Researcher: The target is an RNA polymerase sigma factor 70 region 4 type 2 domain-containing protein from Chloroflexota.

Target sequence: MVERVRDYFILIGHAWICPDCRQRLLAEPETIIVGHKLSDEERACILVLTDESFGTMMTLATATGITVEDVHMAVDHPRSRLRHLGVYRRR

Starting nanobody, numbered sequentially along the chain: QWQLVESGGGLVQAGGSLRLSCTASGFTFSIYMMGWYRQTAGNEREWVAFINSEGGYSYADSVKGRFTISRDNAKNTVYLQMNSLKPEDTAVYYCAANDLGRLSRSWGQGTPVTVSS

The predicted pose of the binder on its target:
């Protein structure tokens, strides 16, 4: 089965590439992560990120419990690059 | 080979405190997110706390304000200070090194904690 890319990766990838969304995530993480499908552990990781977590891709990888290659994949993913965080799908 | 060894568990009365330790070997401890989990018989392991490589931490709601996680990278050790213990905290406590990209964990053998009323 094709494994879907989790919202966790999308959130991390977009926060790396978009300074405005990163700042919103760091300032108001609860409002940004609403509507994302995150496990308790994933949510807990996002809630503790700081500016220093985004210093390098290596630092971001270790802060979020993924590999540097996972960060590269997340940054390059179309869902990360096409949508700002906190934009809830209309349905 | 990756090894995680928990210690510090035991029997304590409600309201008491315990300090758990987890010493790691066989991998680069300083770059891994470490977590504490607990398990009662017949149930899945429940996340309790985590600490990332930068010292950021978070707790499950059930232990927030009573438990404190910390790490000492020089000693390859993660700690869980458990205060104001309740009978509901009775479980086997495990530490883990987490890979959230693969949703996988390397586990220790566990240390039992019993909180009597």
């Amino acid at each position: 089965m094709v494994e879907r890319v989790r919202d966790y990766f999308i959130l991390i990838g977009h926060a790396w590439i978009c300074p405005d969304c990163r700042q919103r995530l760091l300032a108001e993480p609860e409002t940004i992560i609403v509507g994302h499908k995150l496990s308790d552990e994933e949510r807990a990781c996002i809630l503790v990120l700081t500016d220093e977590s985004f210093g390098t891709m290596m630092t971001l990888a270790t802060a979020t419990g993924i590999t540097v290659e996972d960060v590269h994949m997340a940054v390059d993913h179309p869902r990360s690059r096409l949508r700002h965080l906190g934009v809830y799908r209309r349905r | 080979q990756w090894q995680l060894v928990e210690s510090g568990g035991g029997l304590v009365q409600a309201g008491g405190s315990l300090r758990l330790s987890c010493t790691a070997s066989g991998f680069t401890f300083s770059i891994y997110m470490m977590g504490w989990y607990r398990q009662t018989a017949g149930n899945e392991r429940e996340w309790v706390a985590f600490i990332n490589s930068e010292g950021g931490y978070s707790y499950a709601d059930s232990v927030k304000g009573r438990f404190t996680i910390s790490r000492d990278n020089a000693k390859n050790t993660v700690y869980l200070q458990m205060n104001s213990l309740k009978p509901e905290d009775t479980a086997v406590y495990y530490c883990a090194a987490n890979d959230l990209g693969r949703l996988s964990r390397s586990w220790g053998q566990g240390t039992p904690v019993t909180v009597s009323s």

Modeller: Every structure here is predicted, and all binding outcomes are inferred from those structures rather than measured.

Researcher: The first design changes the binder's CDR2: E to N at position 54 and Y to T at position 57. What happens?

Modeller: E54 hydrogen-bonds to and rests against target S53, while Y57 grazes target V48. Predicted binding is weaker with the mutations. No reliable pose emerges to explain why, and the start remains the parent sequence.

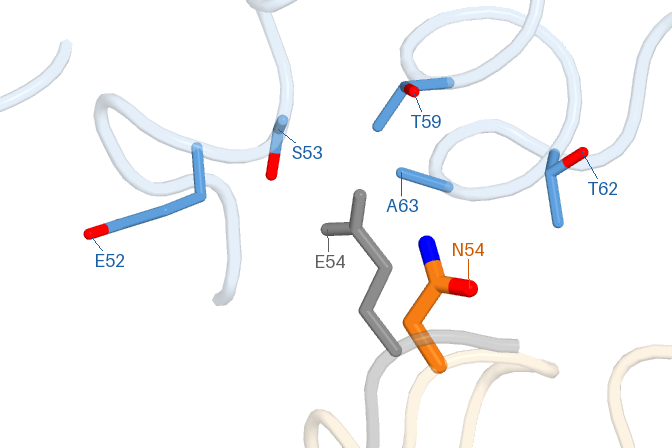
E to N at position 54, with the old side chain gray, the new one orange, and target residues including S53, T59 and T62 blue. Each close-up shows one of several predicted models, with close polar atoms joined by dashes; a bond that most other predictions lack is treated as absent in the text.

Researcher: What about N to L at position 52 with E to T at position 54?

Modeller: N52 hydrogen-bonds to the backbone of target A63, and E54 to target S53. The modelled interaction gets weaker, so neither mutation is kept. The pose is uncertain, but leucine's side chain cannot hydrogen-bond, which may contribute.

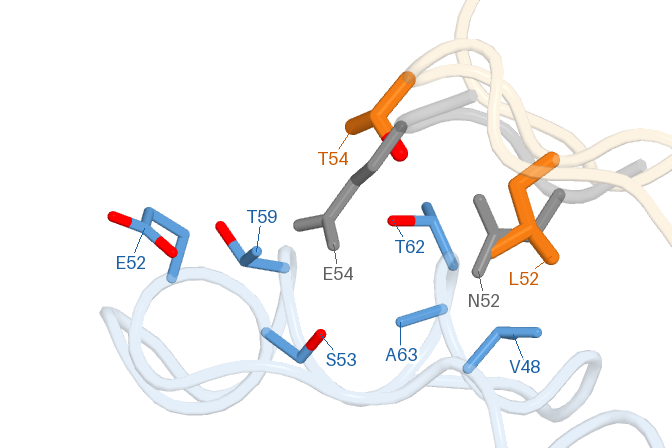
N to L at position 52 and E to T at position 54, with target S53, T62 and A63.

Researcher: And F to M at position 50, plus Y to I at position 57?

Modeller: F50 lies against target helix residues A44, C45 and V48, the last of which Y57 brushes. The pair is predicted to be harmless but no help, leaving the parent sequence unchanged. M50 retains A44 and C45, and I57 still skims V48, so another hydrophobic side chain apparently serves on this patch.

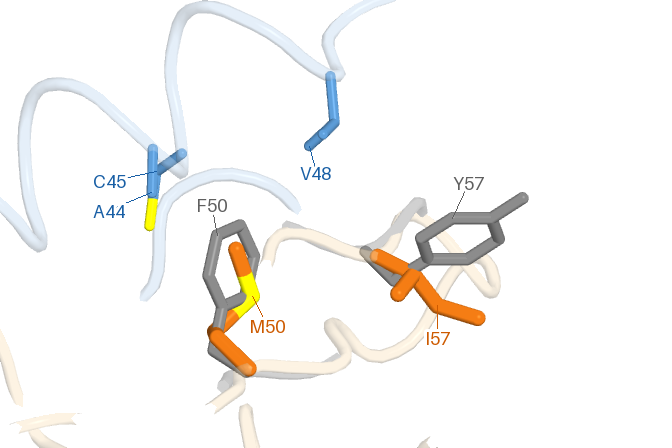
F to M at position 50 and Y to I at position 57, with target A44, C45 and V48.

Researcher: Take N to T at position 52 and E to D at position 54.

Modeller: These replace the hydrogen-bond partners of target A63 and S53. The result is a predicted loss, and both are dropped. Shorter side chains may not reach those partners, though there is no dependable pose to check.

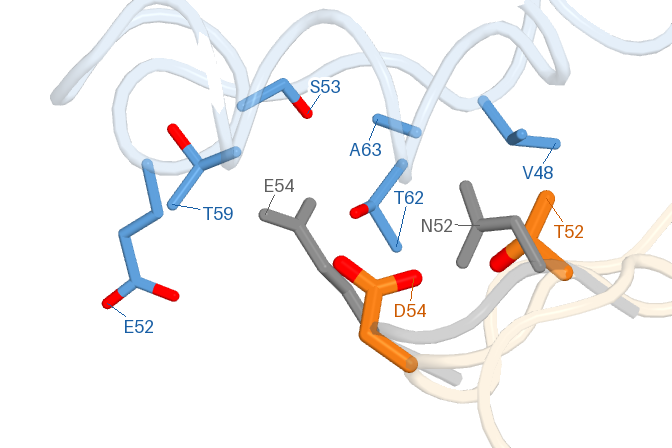
N to T at position 52 and E to D at position 54, with target S53, T62 and A63.

Researcher: In CDR3, how do L to D at position 100 and R to N at position 105 fare?

Modeller: L100 touches target Y8 and hydrogen-bonds through its backbone to target R6 and G65. R105 forms a salt bridge with target E41. The modelled interface deteriorates, so the parent sequence stands. Placement is uncertain, but putting a charge beside Y8 or removing the salt bridge could be costly.

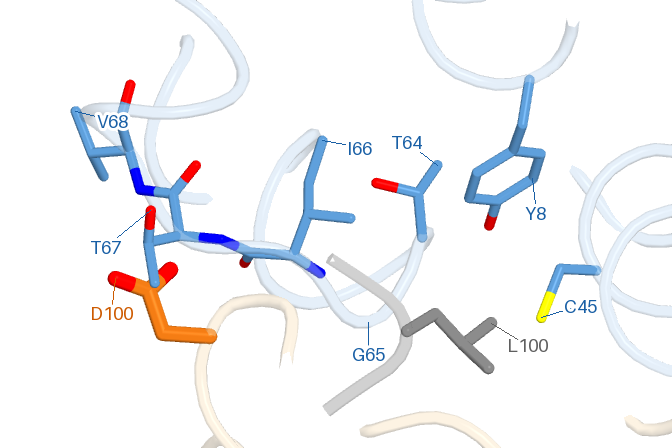
L to D at position 100, overlaid on the parent's pose, with target Y8, C45 and G65.

Researcher: Suppose E to N at position 54 comes with L to F at position 100.

Modeller: E54 meets target S53, and L100 meets target R6, Y8 and G65. The modelled interaction gets stronger, making this the parent sequence. N54 hydrogen-bonds to target T62 and the T59 backbone, and touches A63. F100 keeps leucine's contacts and adds target E41, while binder M33 loses target C45. Extra hydrogen bonding or the larger ring may help, but neither mutation is isolated.

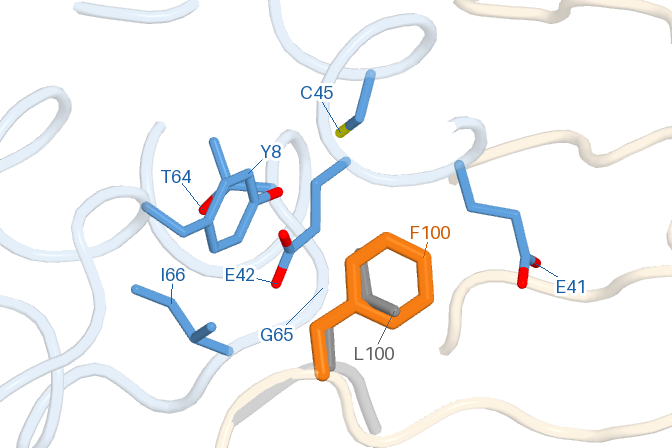
L to F at position 100, with target Y8, E41 and G65.

Researcher: From there, what of N to T at position 52 and N to D at position 54?

Modeller: Both asparagines touch target A63, and between them they hydrogen-bond to target T59, T62 and A63. Predicted binding is much weaker, and the design is set aside. Without a trustworthy pose the reason is tentative: threonine has less reach, and aspartate lacks the amide's hydrogen-bond donor.

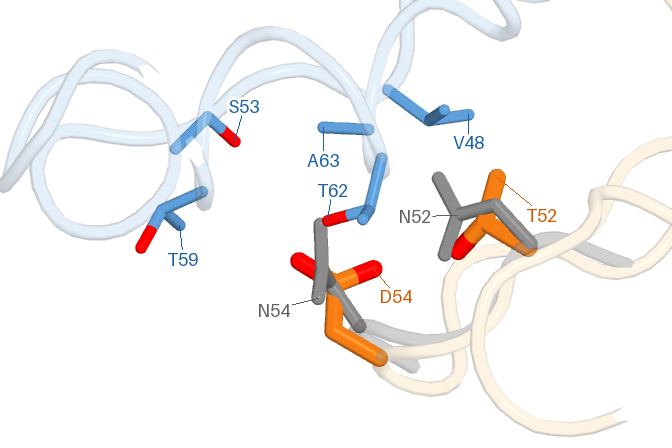
N to T at position 52 and N to D at position 54, with target T59, T62 and A63.

Researcher: How about F to Y at position 100 and G to H at position 101?

Modeller: Both old residues bond to target R6 through their backbones, and F100 also contacts target Y8, E41 and G65. This is a large predicted loss, so neither is carried forward. The pose is unresolved; added bulk might crowd a loop whose backbone approaches the target closely.

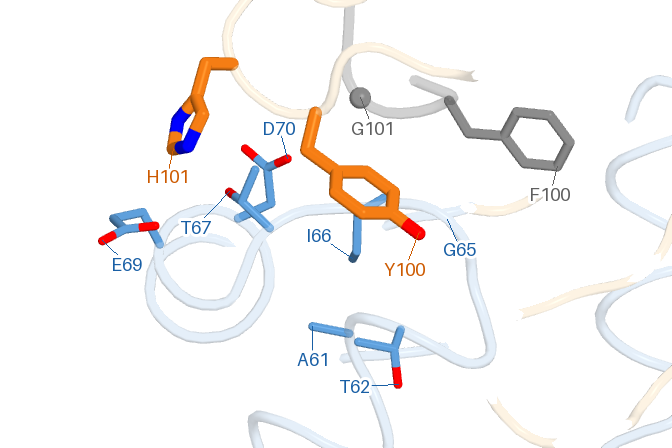
F to Y at position 100 and G to H at position 101, overlaid on the parent's pose, with target G65, I66 and D70.

Researcher: Next is S to K at position 58 with F to I at position 100.

Modeller: S58 lightly contacts target A44 and V48, while F100 leans on target Y8 and E41. The pair is predicted to be very harmful and is discarded. No clear pose results. Lysine may suit that nonpolar patch poorly, or isoleucine's branching near the backbone may disturb the loop.

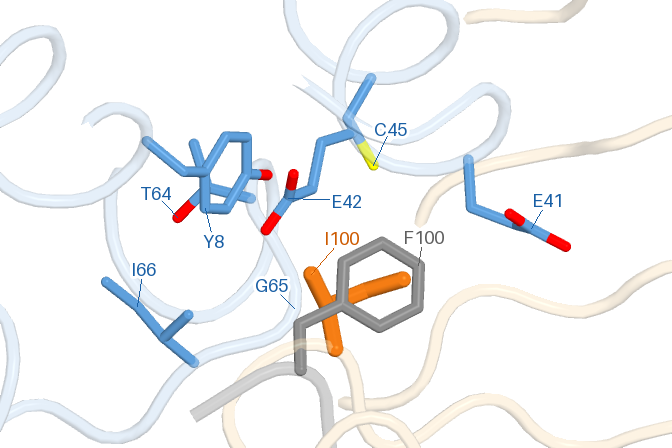
F to I at position 100, with target Y8, E41 and G65.

Researcher: What follows from N to F at position 54 and R to N at position 102?

Modeller: N54 hydrogen-bonds to target T59 and T62, and R102 pairs its charge with target D70. The modelled interface deteriorates sharply, and the parent sequence is retained. The new contacts are uncertain, but these replacements cannot supply the same side-chain hydrogen bonds and salt bridge, a plausible cause.

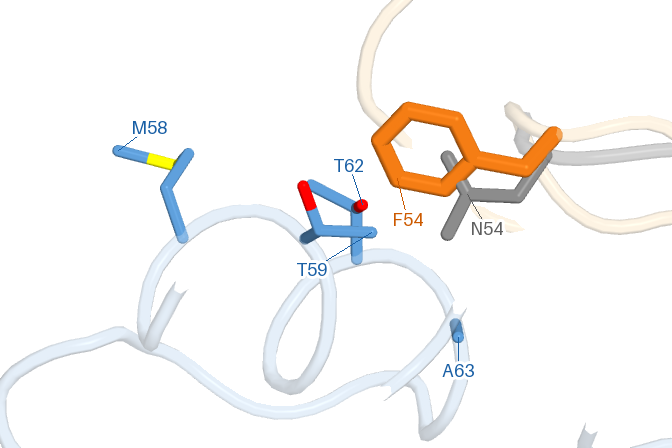
N to F at position 54, overlaid on the parent's pose, with target T59, T62 and A63.

Researcher: And N to S at position 52, together with F to L at position 100?

Modeller: N52 bonds to the target's A63 backbone, and F100 sits against target Y8 and E41. The modelled interaction gets far weaker, with no convincing pose, so both mutations are dropped. Serine may be too short for the A63 bond, though its effect cannot be separated from leucine's.

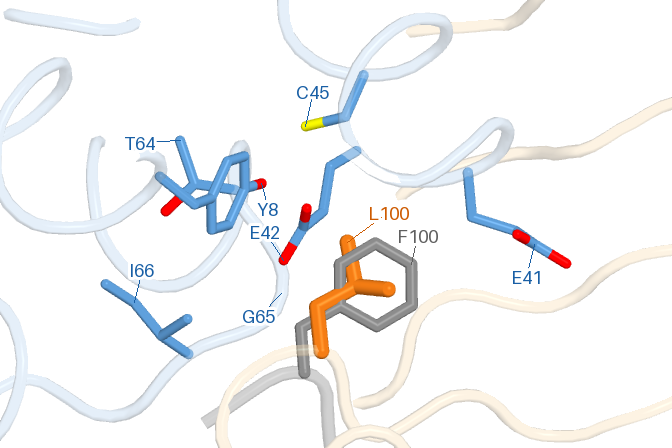
F to L at position 100, with target Y8, E41 and G65.

Researcher: Consider S to N at position 58 and D to N at position 99.

Modeller: S58 only skims target A44 and V48, while D99 sits near the similarly negative target D70. This brings a predicted gain and becomes the parent sequence. N58 settles against A44 and V48 and hydrogen-bonds to the A44 backbone; N99 grazes target E41 and G65. Binder S53 gains a hydrogen bond to target T62, and R102 reaches target F9 and M73, although L103 leaves target R6. Longer reach at position 58 and relief of repulsion at 99 may both contribute.

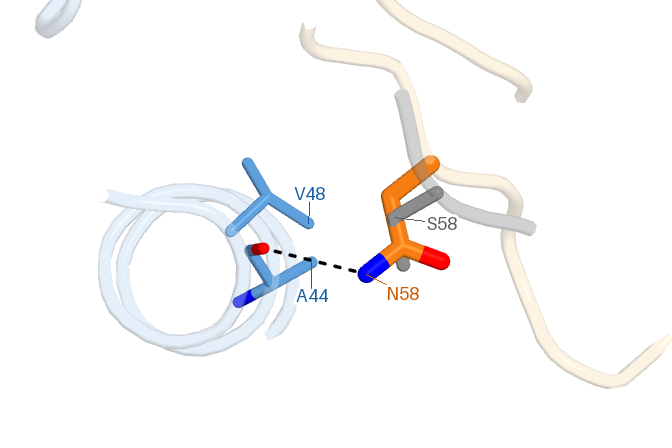
S to N at position 58, with target A44 and V48.

Researcher: What does S to P at position 53 do alongside F to L at position 100?

Modeller: Binder S53 hydrogen-bonds to target T62, and F100 now nestles among target Y8, E41, E42, C45 and G65. The modelled interface improves, and both mutations enter the parent sequence. P53 rests on T62. L100 keeps Y8, E41, E42 and its backbone bonds, while binder N98 gains contact with G65. Proline may steady CDR2. Since the same leucine mutation accompanied a loss earlier, its partner mutation or background probably matters.

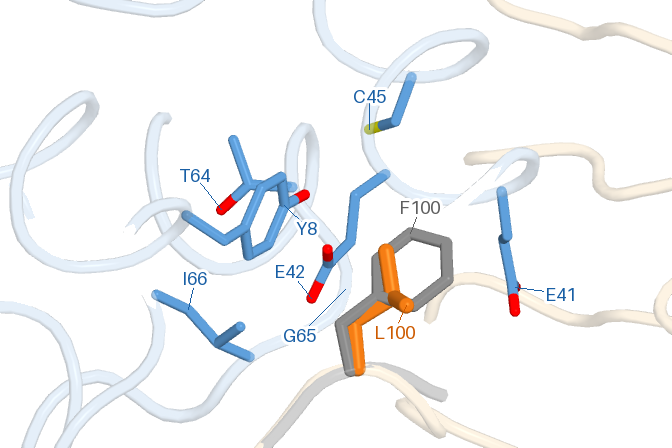
F to L at position 100, with target Y8, E41, E42 and C45.

Researcher: How do M to Y at position 33, in CDR1, and F to Y at position 50 compare?

Modeller: M33 contacts target T64 and G65, and F50 covers target A44, C45 and V48. Predicted binding is far weaker, so the parent sequence holds. Y33 hydrogen-bonds to target E41 and touches C45 and G65, but Y50 loses V48. Binder N52 also loses target A63, and N98 its packing against G65. The larger side chains may shift the binder, costing more than the new bond provides.

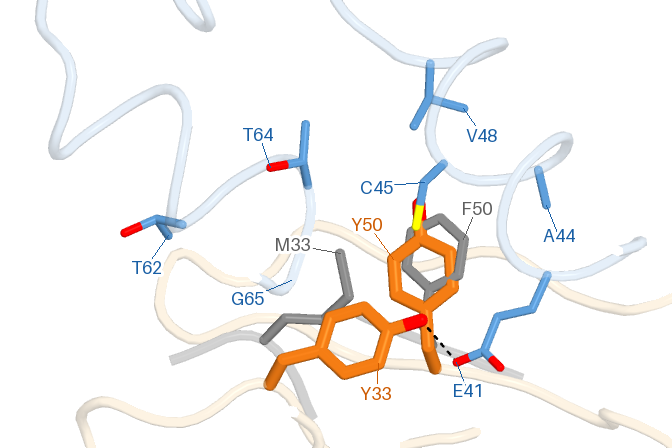
M to Y at position 33 and F to Y at position 50, with target E41, C45, V48 and G65.

Researcher: What about M to P at position 33 with L to F at position 100?

Modeller: M33 lies on target T64 and G65, and L100 on target Y8, E41 and E42. The predicted loss is large, and neither mutation stays. P33 retains only G65. F100 adds target C45 and T64, yet positions 100 and 101 lose their backbone bonds to target R6, and N98 loses target G65 and I66. Phenylalanine was accommodated before, so proline is a suspect, though not isolated.

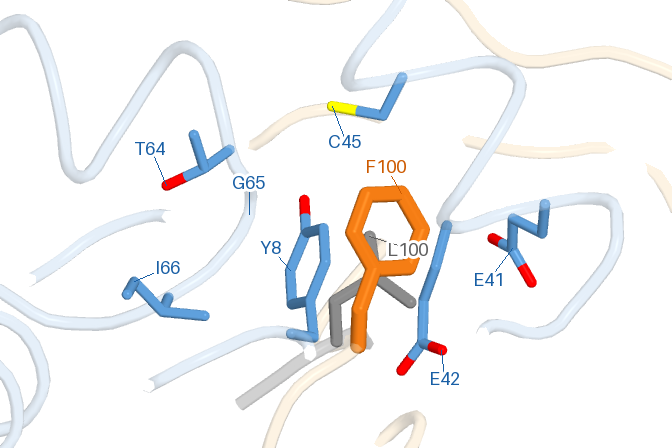
L to F at position 100, with target Y8, C45 and T64.

Researcher: And L to I at position 100 with G to E at position 101?

Modeller: Both old backbones hydrogen-bond to target R6 and G65. These mutations are predicted to be very harmful and are not kept. I100 still touches target Y8 and E41, and E101 forms a salt bridge with R6 but approaches negative target E42. The backbone bonds disappear, as does R102's to target D70, suggesting a displaced loop.

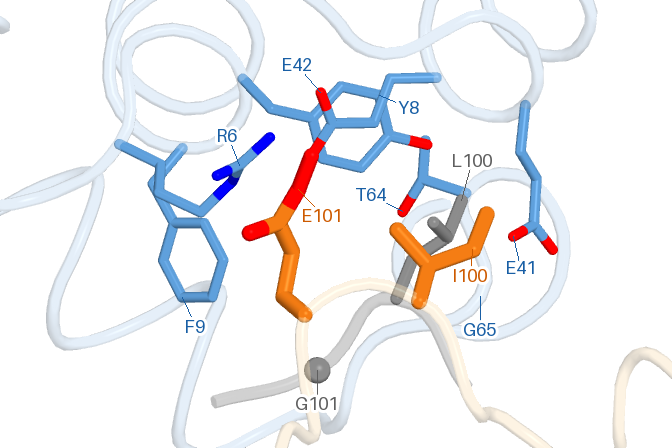
L to I at position 100 and G to E at position 101, with target R6, Y8, E42 and G65.

Researcher: Which design is best overall?

Modeller: The one carrying S to P at position 53, E to N at position 54, S to N at position 58 and D to N at position 99, with leucine again at 100. Its predicted binding is far stronger than the start's, and its interface is confidently modelled.

Final sequence: QWQLVESGGGLVQAGGSLRLSCTASGFTFSIYMMGWYRQTAGNEREWVAFINPNGGYNYADSVKGRFTISRDNAKNTVYLQMNSLKPEDTAVYYCAANNLGRLSRSWGQGTPVTVSS

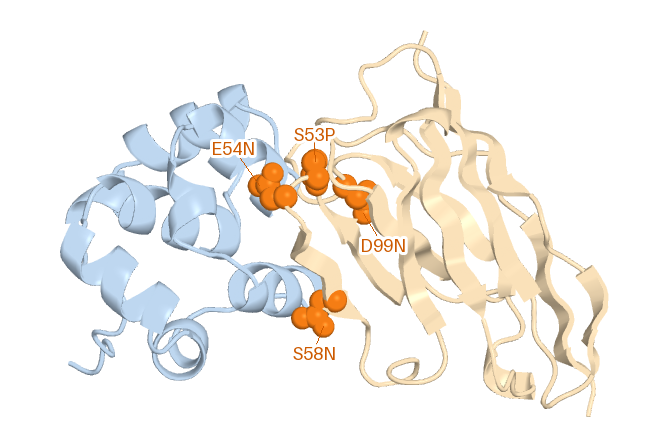
The final complex, with the target pale blue, the binder pale orange and side chains differing from the start as orange spheres.

Researcher: What does this target want from a binder?

Modeller: The predictions favor a CDR3 whose backbone bonds to target R6, G65 and I66, with leucine or phenylalanine at binder position 100 and glycine at 101. Near target D70, they favor neutral N99 and positive R102.

The target helix spanning D40 to V48 takes binder Y37, W47, a hydrophobic residue at 50 and an amide at 58. Target T62 through G65 takes binder P53, N52 and flexible M33. N54 is retained too, although its earlier contacts are not evident in the final interface.

Because the mutations come in pairs, individual preferences remain inferences. Still, the predictions argue against replacing binder N52 or M33, enlarging G101, or placing aspartate, isoleucine or tyrosine at 100. Added side-chain contacts do not appear to repay the loss of hydrogen bonds involving the backbone.